The surface this binder covers is one face of an alanine-rich helix, together with the acidic loop leading into it, the residues just beyond it and a leucine from another helix. It belongs to an Asp23/Gls24 family envelope stress response protein from Actinomycetes, and the binder is a nanobody. All structures and binding effects here are predicted by computer, and none has been measured in a laboratory.

The target sequence is: MSSDEAPDQAEAVATAVLAVPGVHSLHAGLLGEAATYLPGRRVNGVRLGADDCEVHVVLAWDVPVLETADRVRVAVEPLVAGPVHVTVEDLAPQADQP

The starting nanobody, which is the current lead at the outset, is: DVQLVESGGGLVHPGGSLRLSCAASGRTFSIIIMGWFRQAPGKDREFVAAILWSVGITYYADSVQGRFTISRDNDKNSVYLQMNSLKPEDTAVYYCAAASEVVKVTDPEKYSYWGRGTQVTVSS

Co-folded model of the target and the binder:
């Protein structure tokens, strides 16, 4: 399987996560351990295992955290074949964004 | 480099339908998101719809949800916007856009490639 010539599944997952209202950004972990490494690029906050998917997010500080994390899980589920684990790494100010 | 060419705009009556097409050429293998934006006179460009290129997941602005459908044809490197139940407030220039990076689908500033636009006019 040649994954280095087409948009990666991790990129689709990351895009879907960012589309969820209340998600500020994706978080690669302190050492970059929560990321997918591709030729010439990195997808923060997504780690695709053999049987599962981890997503790591920063949420806006004023959102319902558990509900927003669940919406992230639901948004990612159709893109992957196994359970989706959502980690909220941090909260960030996202005031006044449209 | 990616080039985008829109077609299918025109004049229709309220309640009518149009189908817009956008053909992509060039380095299309790098595209992550294809989307449609629109701009009415005197207003900012606004998000209409987007599709994740590789997996076909779609997103819609609230104002068009249920009336517009975005789709793609990978063999033709094309996306389509089926617009049904058109209203005068849908009158705008419609732009096709593409991004080769992970970005928020609704943010026009993050799309790197843009077509020239096609006019849609909904008038009685």
């Amino acid at each position: 399987m040649s994954s280095d010539e087409a948009p990666d599944q991790a990129e689709a997952v990351a895009t879907a996560v960012l589309a969820v209202p209340g998600v500020h950004s994706l978080h690669a972990g302190l050492l970059g351990e929560a990321a997918t490494y591709l030729p010439g690029r990195r997808v923060n906050g997504v780690r695709l295992g053999a049987d599962d998917c981890e997503v790591h997010v920063v949420l806006a500080w004023d959102v319902p955290v558990l509900e927003t994390a669940d919406r992230v899980r639901v948004a990612v589920e159709p893109l992957v074949a196994g359970p989706v684990h959502v980690t909220v790494e941090d909260l960030a100010p996202q005031a006044d964004q449209p | 480099d990616v080039q985008l060419v829109e077609s299918g705009g025109g004049l229709v009556h309220p309640g009518g339908s149009l189908r817009l097409s956008c053909a992509a050429s060039g380095r299309t293998f790098s595209i992550i998101i294809m989307g449609w934006f629109r701009q009415a006179p005197g207003k900012d460009r606004e998000f209409v719809a987007a599709i994740l290129w590789s997996v076909g997941i779609t997103y819609y602005a609230d104002s068009v949800q249920g009336r517009f459908t975005i789709s793609r044809d990978n063999d033709k490197n094309s996306v389509y916007l089926q617009m049904n139940s058109l209203k005068p407030e849908d009158t705008a220039v419609y732009y096709c856009a593409a991004a080769s990076e992970v970005v928020k689908v609704t943010d026009p500033e993050k799309y790197s490639y843009w077509g020239r636009g096609t006019q849609v006019t909904v008038s009685s």

Residues are numbered sequentially along each chain, not by an antibody scheme. Every swap is made in the binder, whose recognition loops are CDR1, CDR2 and CDR3.

How do S30V, I32A and I33T, all in CDR1, alter the interaction with the target? The predicted interaction is greatly diminished. In the current lead, S30 grazes the target's P7, I32 rests against its P7 and E11, and I33 against its T15. The mutant has no reliably modelled pose. Shrinking both isoleucines may remove needed nonpolar surface, but no single swap can be blamed.

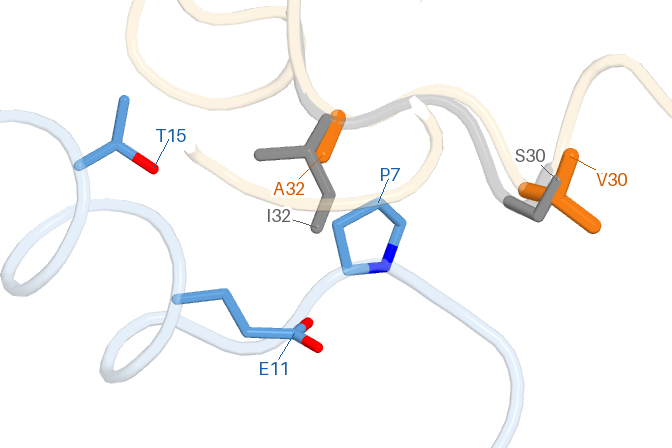
I32A and S30V are overlaid on the earlier pose near the target's P7, E11 and T15, with old side chains gray, new ones orange and target residues blue. These views use one predicted model apiece and draw its polar contacts as dashes; the text follows the consensus of the predictions, so the two can differ.

Does L52I, in CDR2, favour binding or disfavour it? The prediction strongly favours it. Leucine lies against the target's T15, whereas isoleucine also reaches A12 and A16. Branching closer to the backbone seems to fit the shallow surface these small helix residues form. L52I is carried into the current lead.

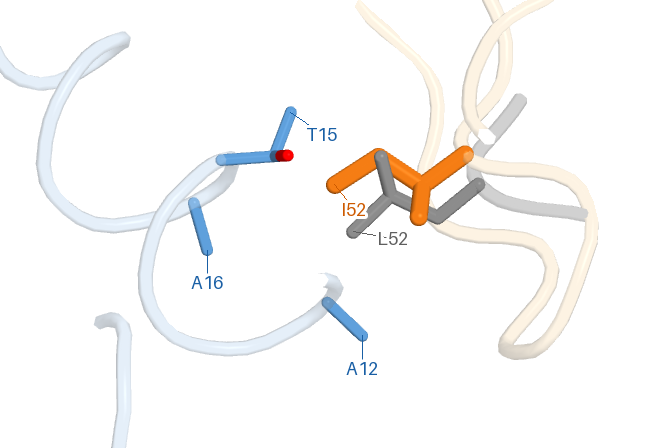
L52I is shown with the target's A12, T15 and A16.

Could you help me understand how R27Y with Y59L affects recognition of the target? Predicted recognition suffers badly. R27, in CDR1, has no lasting contact, while Y59, in CDR2, covers the target's A19. The mutant cannot be placed with confidence. Losing the ring over A19 is a plausible cause, though R27Y may contribute.

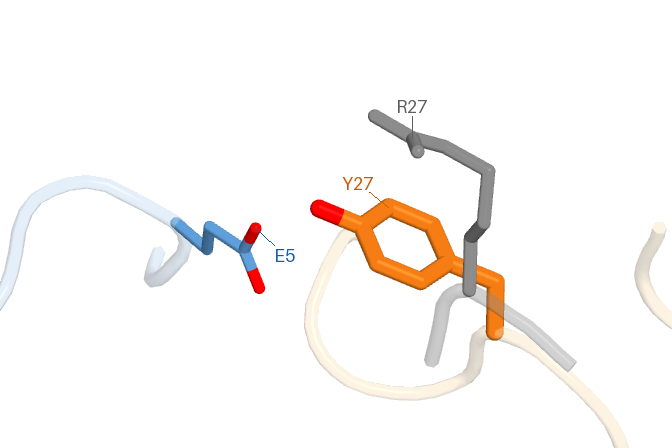
R27Y is shown near the target's E5.

What does F29D, in CDR1, do to binding? Nothing notable; predicted binding holds steady. F29 leans on the target's E5, but aspartate finds no stable partner, and the binder's I32 also loses its contact with the target's P7. These losses cost surprisingly little, suggesting that the ring is dispensable. The current lead stays.

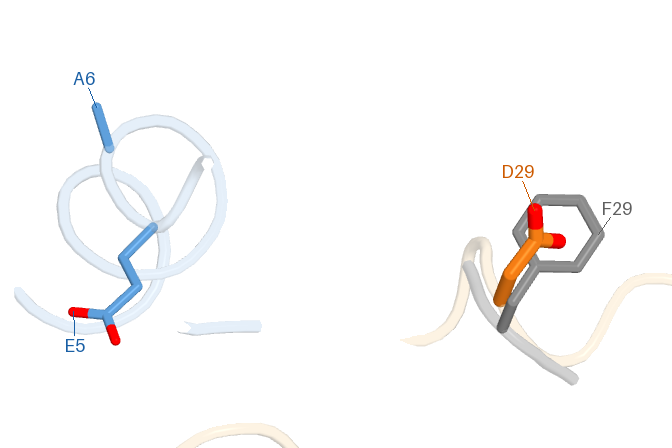
F29D is shown with the target's E5 and A6.

Before I put Y59W on the order sheet, does it hurt binding? Yes, predicted binding suffers heavily. Tryptophan keeps tyrosine's contact with the target's A19 and adds A16, so the contacts do not explain the drop. The larger ring may sit awkwardly on the helix; touching more of a target need not mean fitting it better.

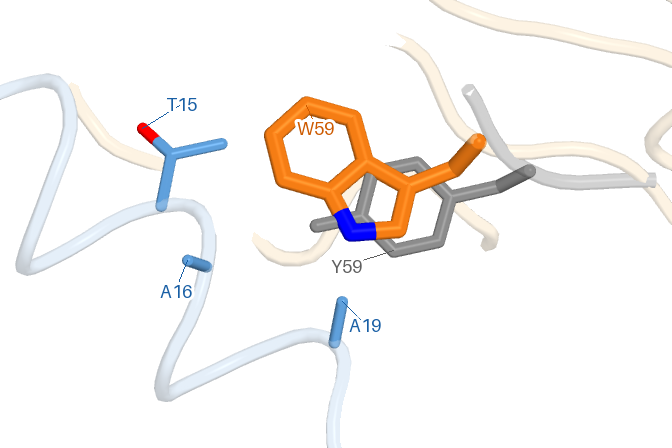
Y59W is shown with the target's T15, A16 and A19.

Would the mutant with I31V, V55F and Y59F be preferred over the current lead? No, the current lead is predicted to bind better. In CDR1, either residue at 31 only brushes the target's P7. In CDR2, F55 adds the target's Q9 to valine's partners A12 and L79, F59 adds A16 to A19, and the unchanged I57 gains the target's P78. These wider contacts leave the decline unexplained, and the swaps cannot be judged separately.

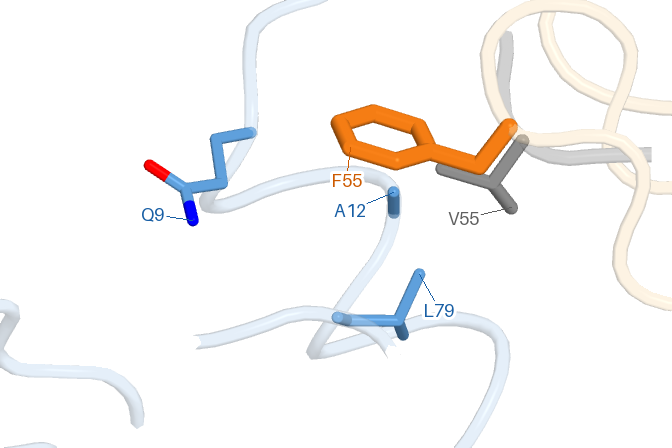
V55F is shown with the target's Q9, A12 and L79.

How does Y59V alter the interaction? The modelled interaction is diminished. Valine hardly reaches the target's A19, which tyrosine covers. The binder's I52 also loses the target's A12, although I32 gains T15. Since both a smaller and a larger side chain fare worse, position 59 appears to suit tyrosine's particular size and shape.

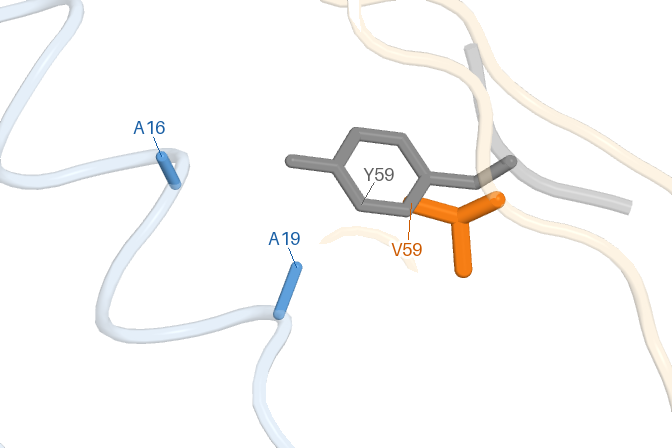
Y59V is shown with the target's A16 and A19.

Does I32Y favour binding or disfavour it? It strongly disfavours predicted binding. Isoleucine nestles against the target's P7 and E11, where the loop meets the helix, and with tyrosine no dependable pose emerges. This lone swap suggests that the spot suits a compact aliphatic side chain better than a long aromatic one.

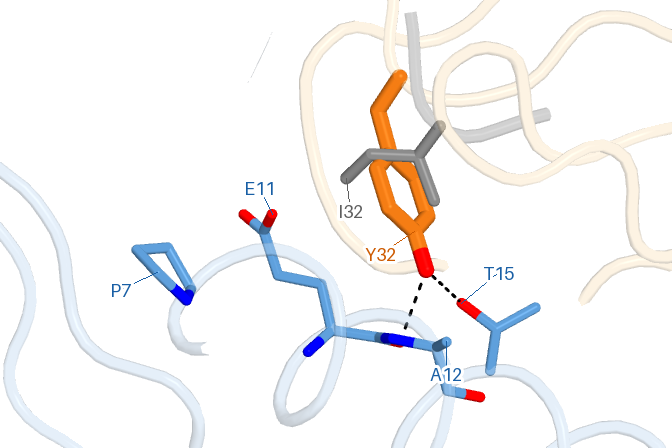
I32Y is shown with the target's P7, E11, A12 and T15.

I wonder how I32W, I57Q and Y59H together affect recognition? Computed recognition falls sharply. The original residues meet the target at P7 and E11, at L79, and at A19, respectively, and the mutant's placement is uncertain. A bulky ring at 32, a polar amide in CDR2 facing leucine and a smaller polar ring at 59 could each be responsible.

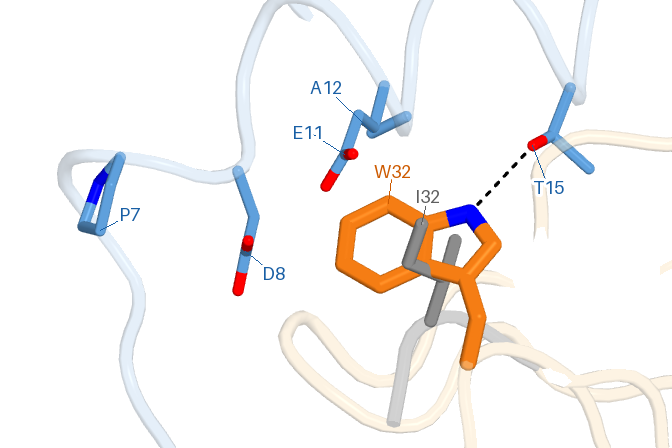
I32W is shown with the target's P7, D8, E11, A12 and T15.

What do S30H and K104R do to binding? They strengthen it in the prediction. In CDR1, S30 skims the target's E5 and P7, while H30 holds no steady contact. In CDR3, K104 hydrogen-bonds to the backbone of the target's V23, and arginine extends this to the backbones of L18 and H24. Its broad guanidinium group can serve several carbonyls at once, making it the likelier contributor, though this pair does not isolate it. Both swaps join the current lead.

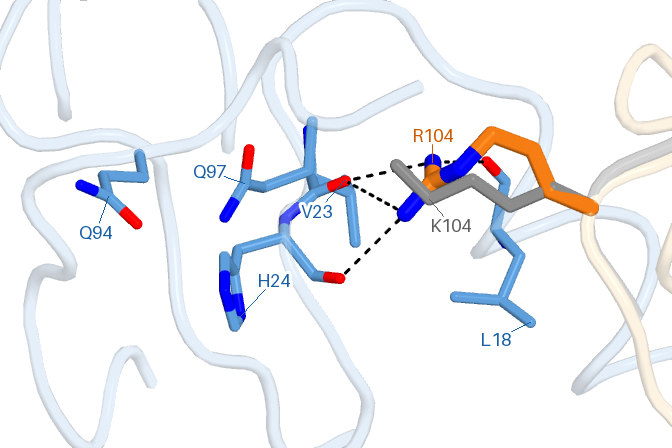
K104R is shown with the target's L18, V23, H24, Q94 and Q97.

Before I order F29L, S54R and V103I together, do they hurt binding? Yes, predicted binding is much weaker. Position 29 gives up a faint touch on the target's S2. In CDR2, S54 just reaches the target's A12, whereas arginine lies against D8 and forms a salt bridge with it. In CDR3, either residue at 103 grazes the target's T15 and L18. Nothing in these contacts accounts for so large a loss.

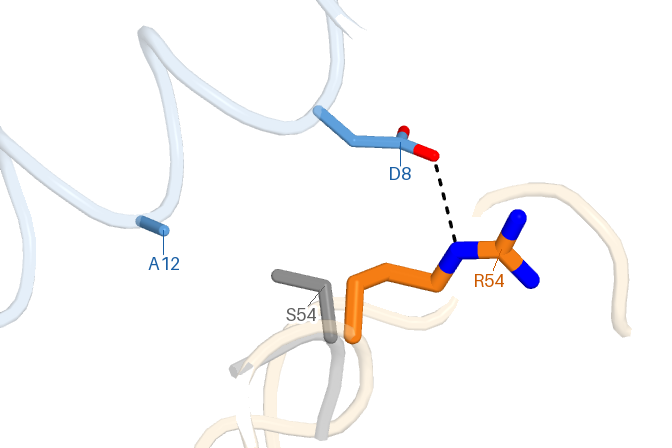
S54R is shown with the target's D8 and A12.

Would F29L alone be preferred over the current lead? No; neither is predicted to bind better. Leucine trades phenylalanine's light contact with the target's S2 for equally light ones along D4, E5, A6 and P7. Position 29 again looks tolerant, so F29L alone does not explain the preceding loss. The current lead is unchanged.

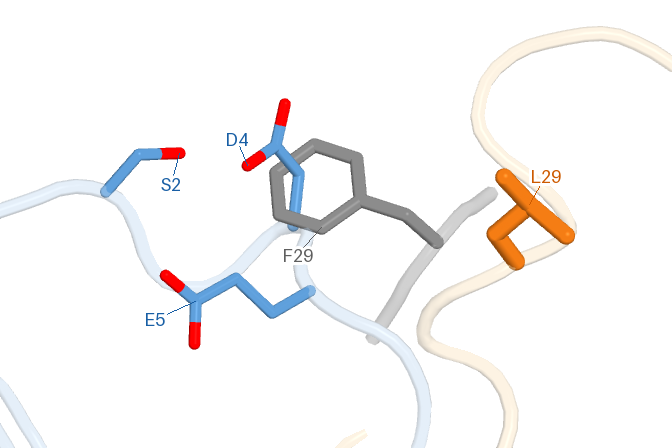
F29L is shown with the target's S2, D4 and E5.

How do S54R and V103I, without F29L, alter the interaction? It is again greatly diminished in the model. R54 exchanges serine's slight touch on the target's A12 for the salt bridge to D8, and I103, like valine, only skims T15 and L18. The binder shifts, with I52 losing the target's A16 and V55 losing its L79. The salt bridge apparently cannot make up for poorer seating on the helix, and either swap might cause the shift.

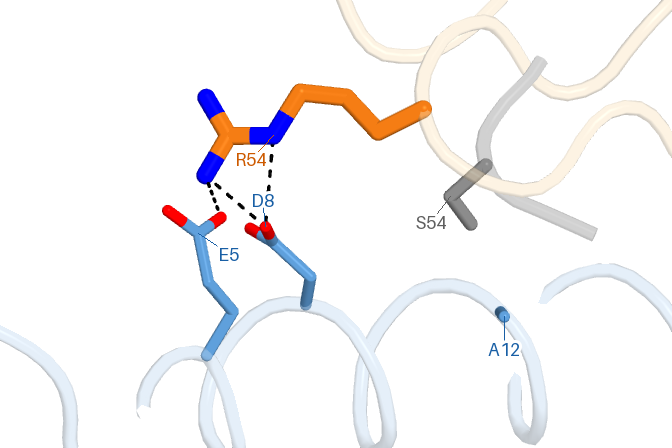
S54R is shown with the target's E5, D8 and A12.

Does combining F29L, I33L and S54R favour binding or disfavour it? It favours binding, as predicted. L29 settles against the target's E5 in place of phenylalanine's brush with S2, and L33 keeps isoleucine's contact with T15. R54, reaching much further than serine, now lies along the target's D8, Q9 and A12, hydrogen-bonding to Q9 and the backbone of P7. Arginine can therefore be accommodated here. That casts suspicion on V103I in the earlier mutants, although I33L may instead be what lets R54 fit. All three swaps enter the current lead.

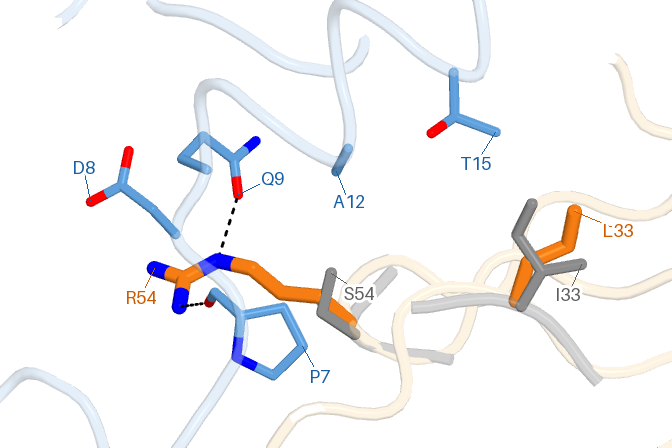
S54R and I33L are shown with the target's P7, D8, Q9, A12 and T15.

Can you explain how I32S with R54G affects recognition? Recognition is expected to suffer severely. Serine removes the nonpolar bulk that meets the target's P7 and E11, and glycine removes the side chain that hydrogen-bonds to P7 and Q9. No trustworthy pose results. Both swaps probably loosen the hold on the start of the helix, in unknown shares.

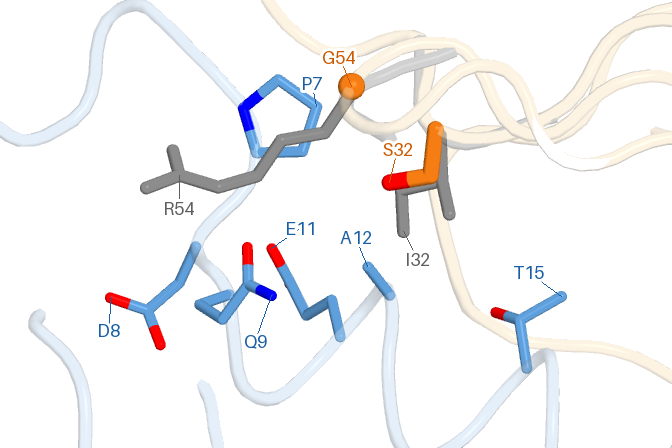
R54G and I32S are overlaid on the earlier pose with the target's P7, D8, Q9, E11, A12 and T15.

What do H30V and R104Q do to binding? They weaken predicted binding greatly. In the current lead, H30 now rests on the target's D4 and E5, and R104 bonds to the backbone of its L18, V23 and H24. The mutant has no convincing placement. Glutamine, shorter and uncharged, probably cannot reproduce arginine's bonds, but losing histidine may matter too.

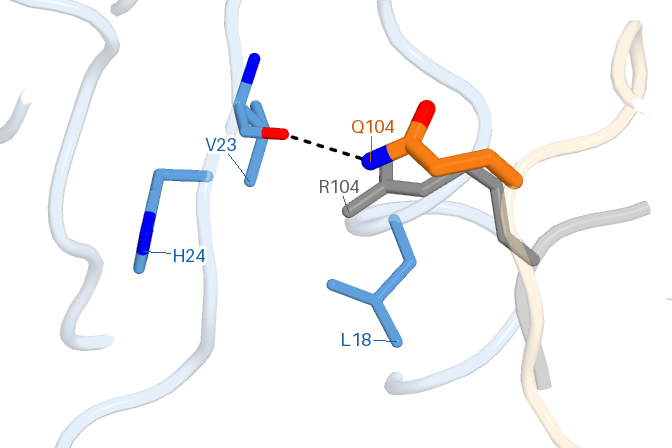
R104Q is shown with the target's L18, V23 and H24.

Before I add L29Y with L33Y to the order sheet, do they hurt binding? Yes, the computed loss is large. The leucines lie against the target's E5 and T15, respectively, and with tyrosines the pose is unresolved. Position 29 has already accepted a ring and an acid, so crowding at 33 is the likelier cause, though it is not tested alone.

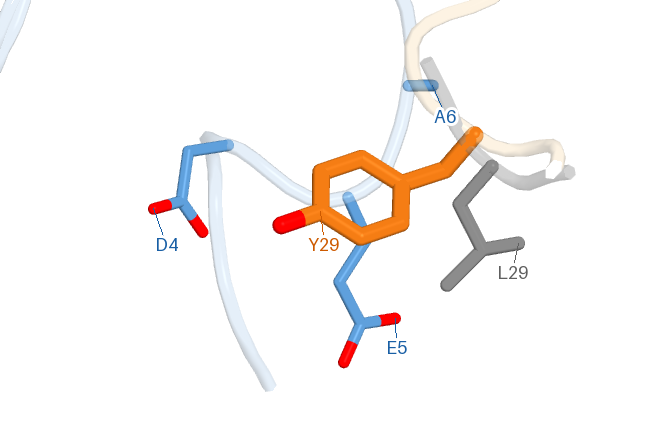
L29Y is overlaid on the earlier pose with the target's D4, E5 and A6.

Would the R54Y mutant be preferred for engaging the target? No, the current lead is predicted to bind far better. Tyrosine rests on the target's A6 and P7, giving up arginine's hydrogen bonds and its contacts along D8, Q9 and A12. A rigid ring seems unable to follow the start of the helix as a flexible arginine can.

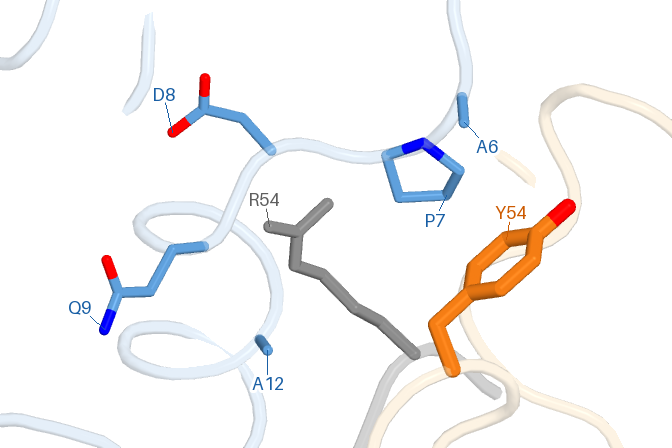
R54Y is shown with the target's A6, P7, D8, Q9 and A12.

How does R104K alter the interaction? The predicted interaction is diminished. Lysine retains the hydrogen bond to the backbone of the target's V23 but loses those to L18 and H24. This reversal isolates position 104: the charge is the same, so arginine's advantage probably lies in its reach and its spread of hydrogen-bond donors.

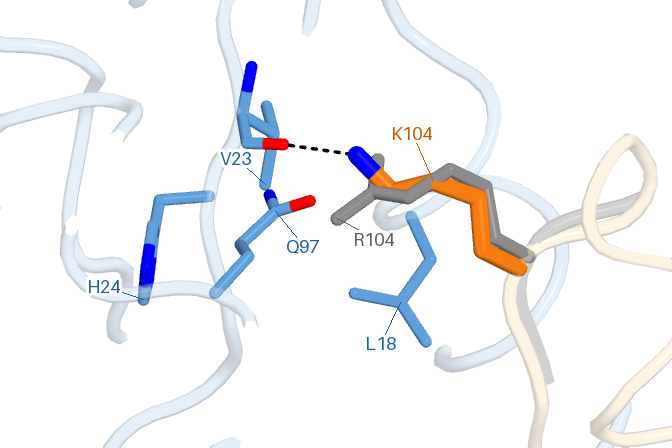
R104K is shown with the target's L18, V23, H24 and Q97.

The best design overall carries F29L, S30H, I33L, L52I, S54R and K104R. It has a confidently modelled interface and is predicted to bind far better than the starting nanobody.

Its sequence is: DVQLVESGGGLVHPGGSLRLSCAASGRTLHIILMGWFRQAPGKDREFVAAIIWRVGITYYADSVQGRFTISRDNDKNSVYLQMNSLKPEDTAVYYCAAASEVVRVTDPEKYSYWGRGTQVTVSS

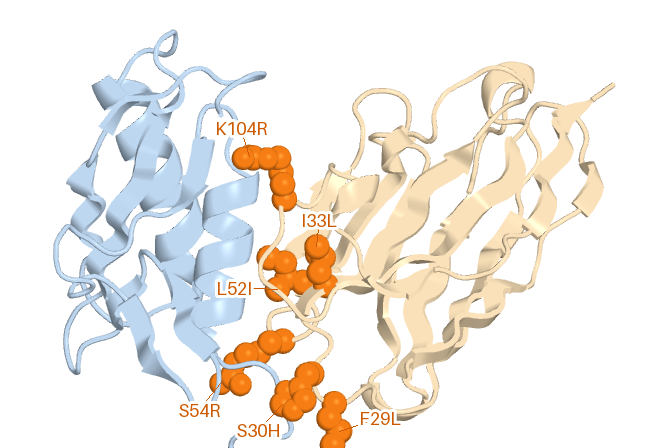
The whole final complex is shown with the target pale blue, the binder pale orange and the side chains that differ from the start as orange spheres.

For this target, the predictions favour compact nonpolar side chains along the helix. The binder's I52 over the target's A12, T15 and A16 is the clearest single gain. Around it, I32 meets the target's P7 and E11, L33 its T15, V55 and I57 its L79, V102 its E11 and A14, and V105 its A19. Tyrosine is the preferred residue tried at binder position 59, also over the target's A19.

At the ends of the helix, the predictions favour arginines that hydrogen-bond to the target's backbone: R104 to L18, V23 and H24, and R54, in the company of L29 and L33, to P7 as well as to Q9. Binder position 29, beside the acidic loop, is more forgiving.

They disfavour tyrosine at binder positions 32 and 54, tryptophan or valine at 59, and lysine in place of R104. Small residues at 32, tyrosine at 33 and V103I are suspect, though seen only in combinations. Extra contacts, even a salt bridge, do not by themselves improve predicted binding, and the fit along the helix seems to count for more.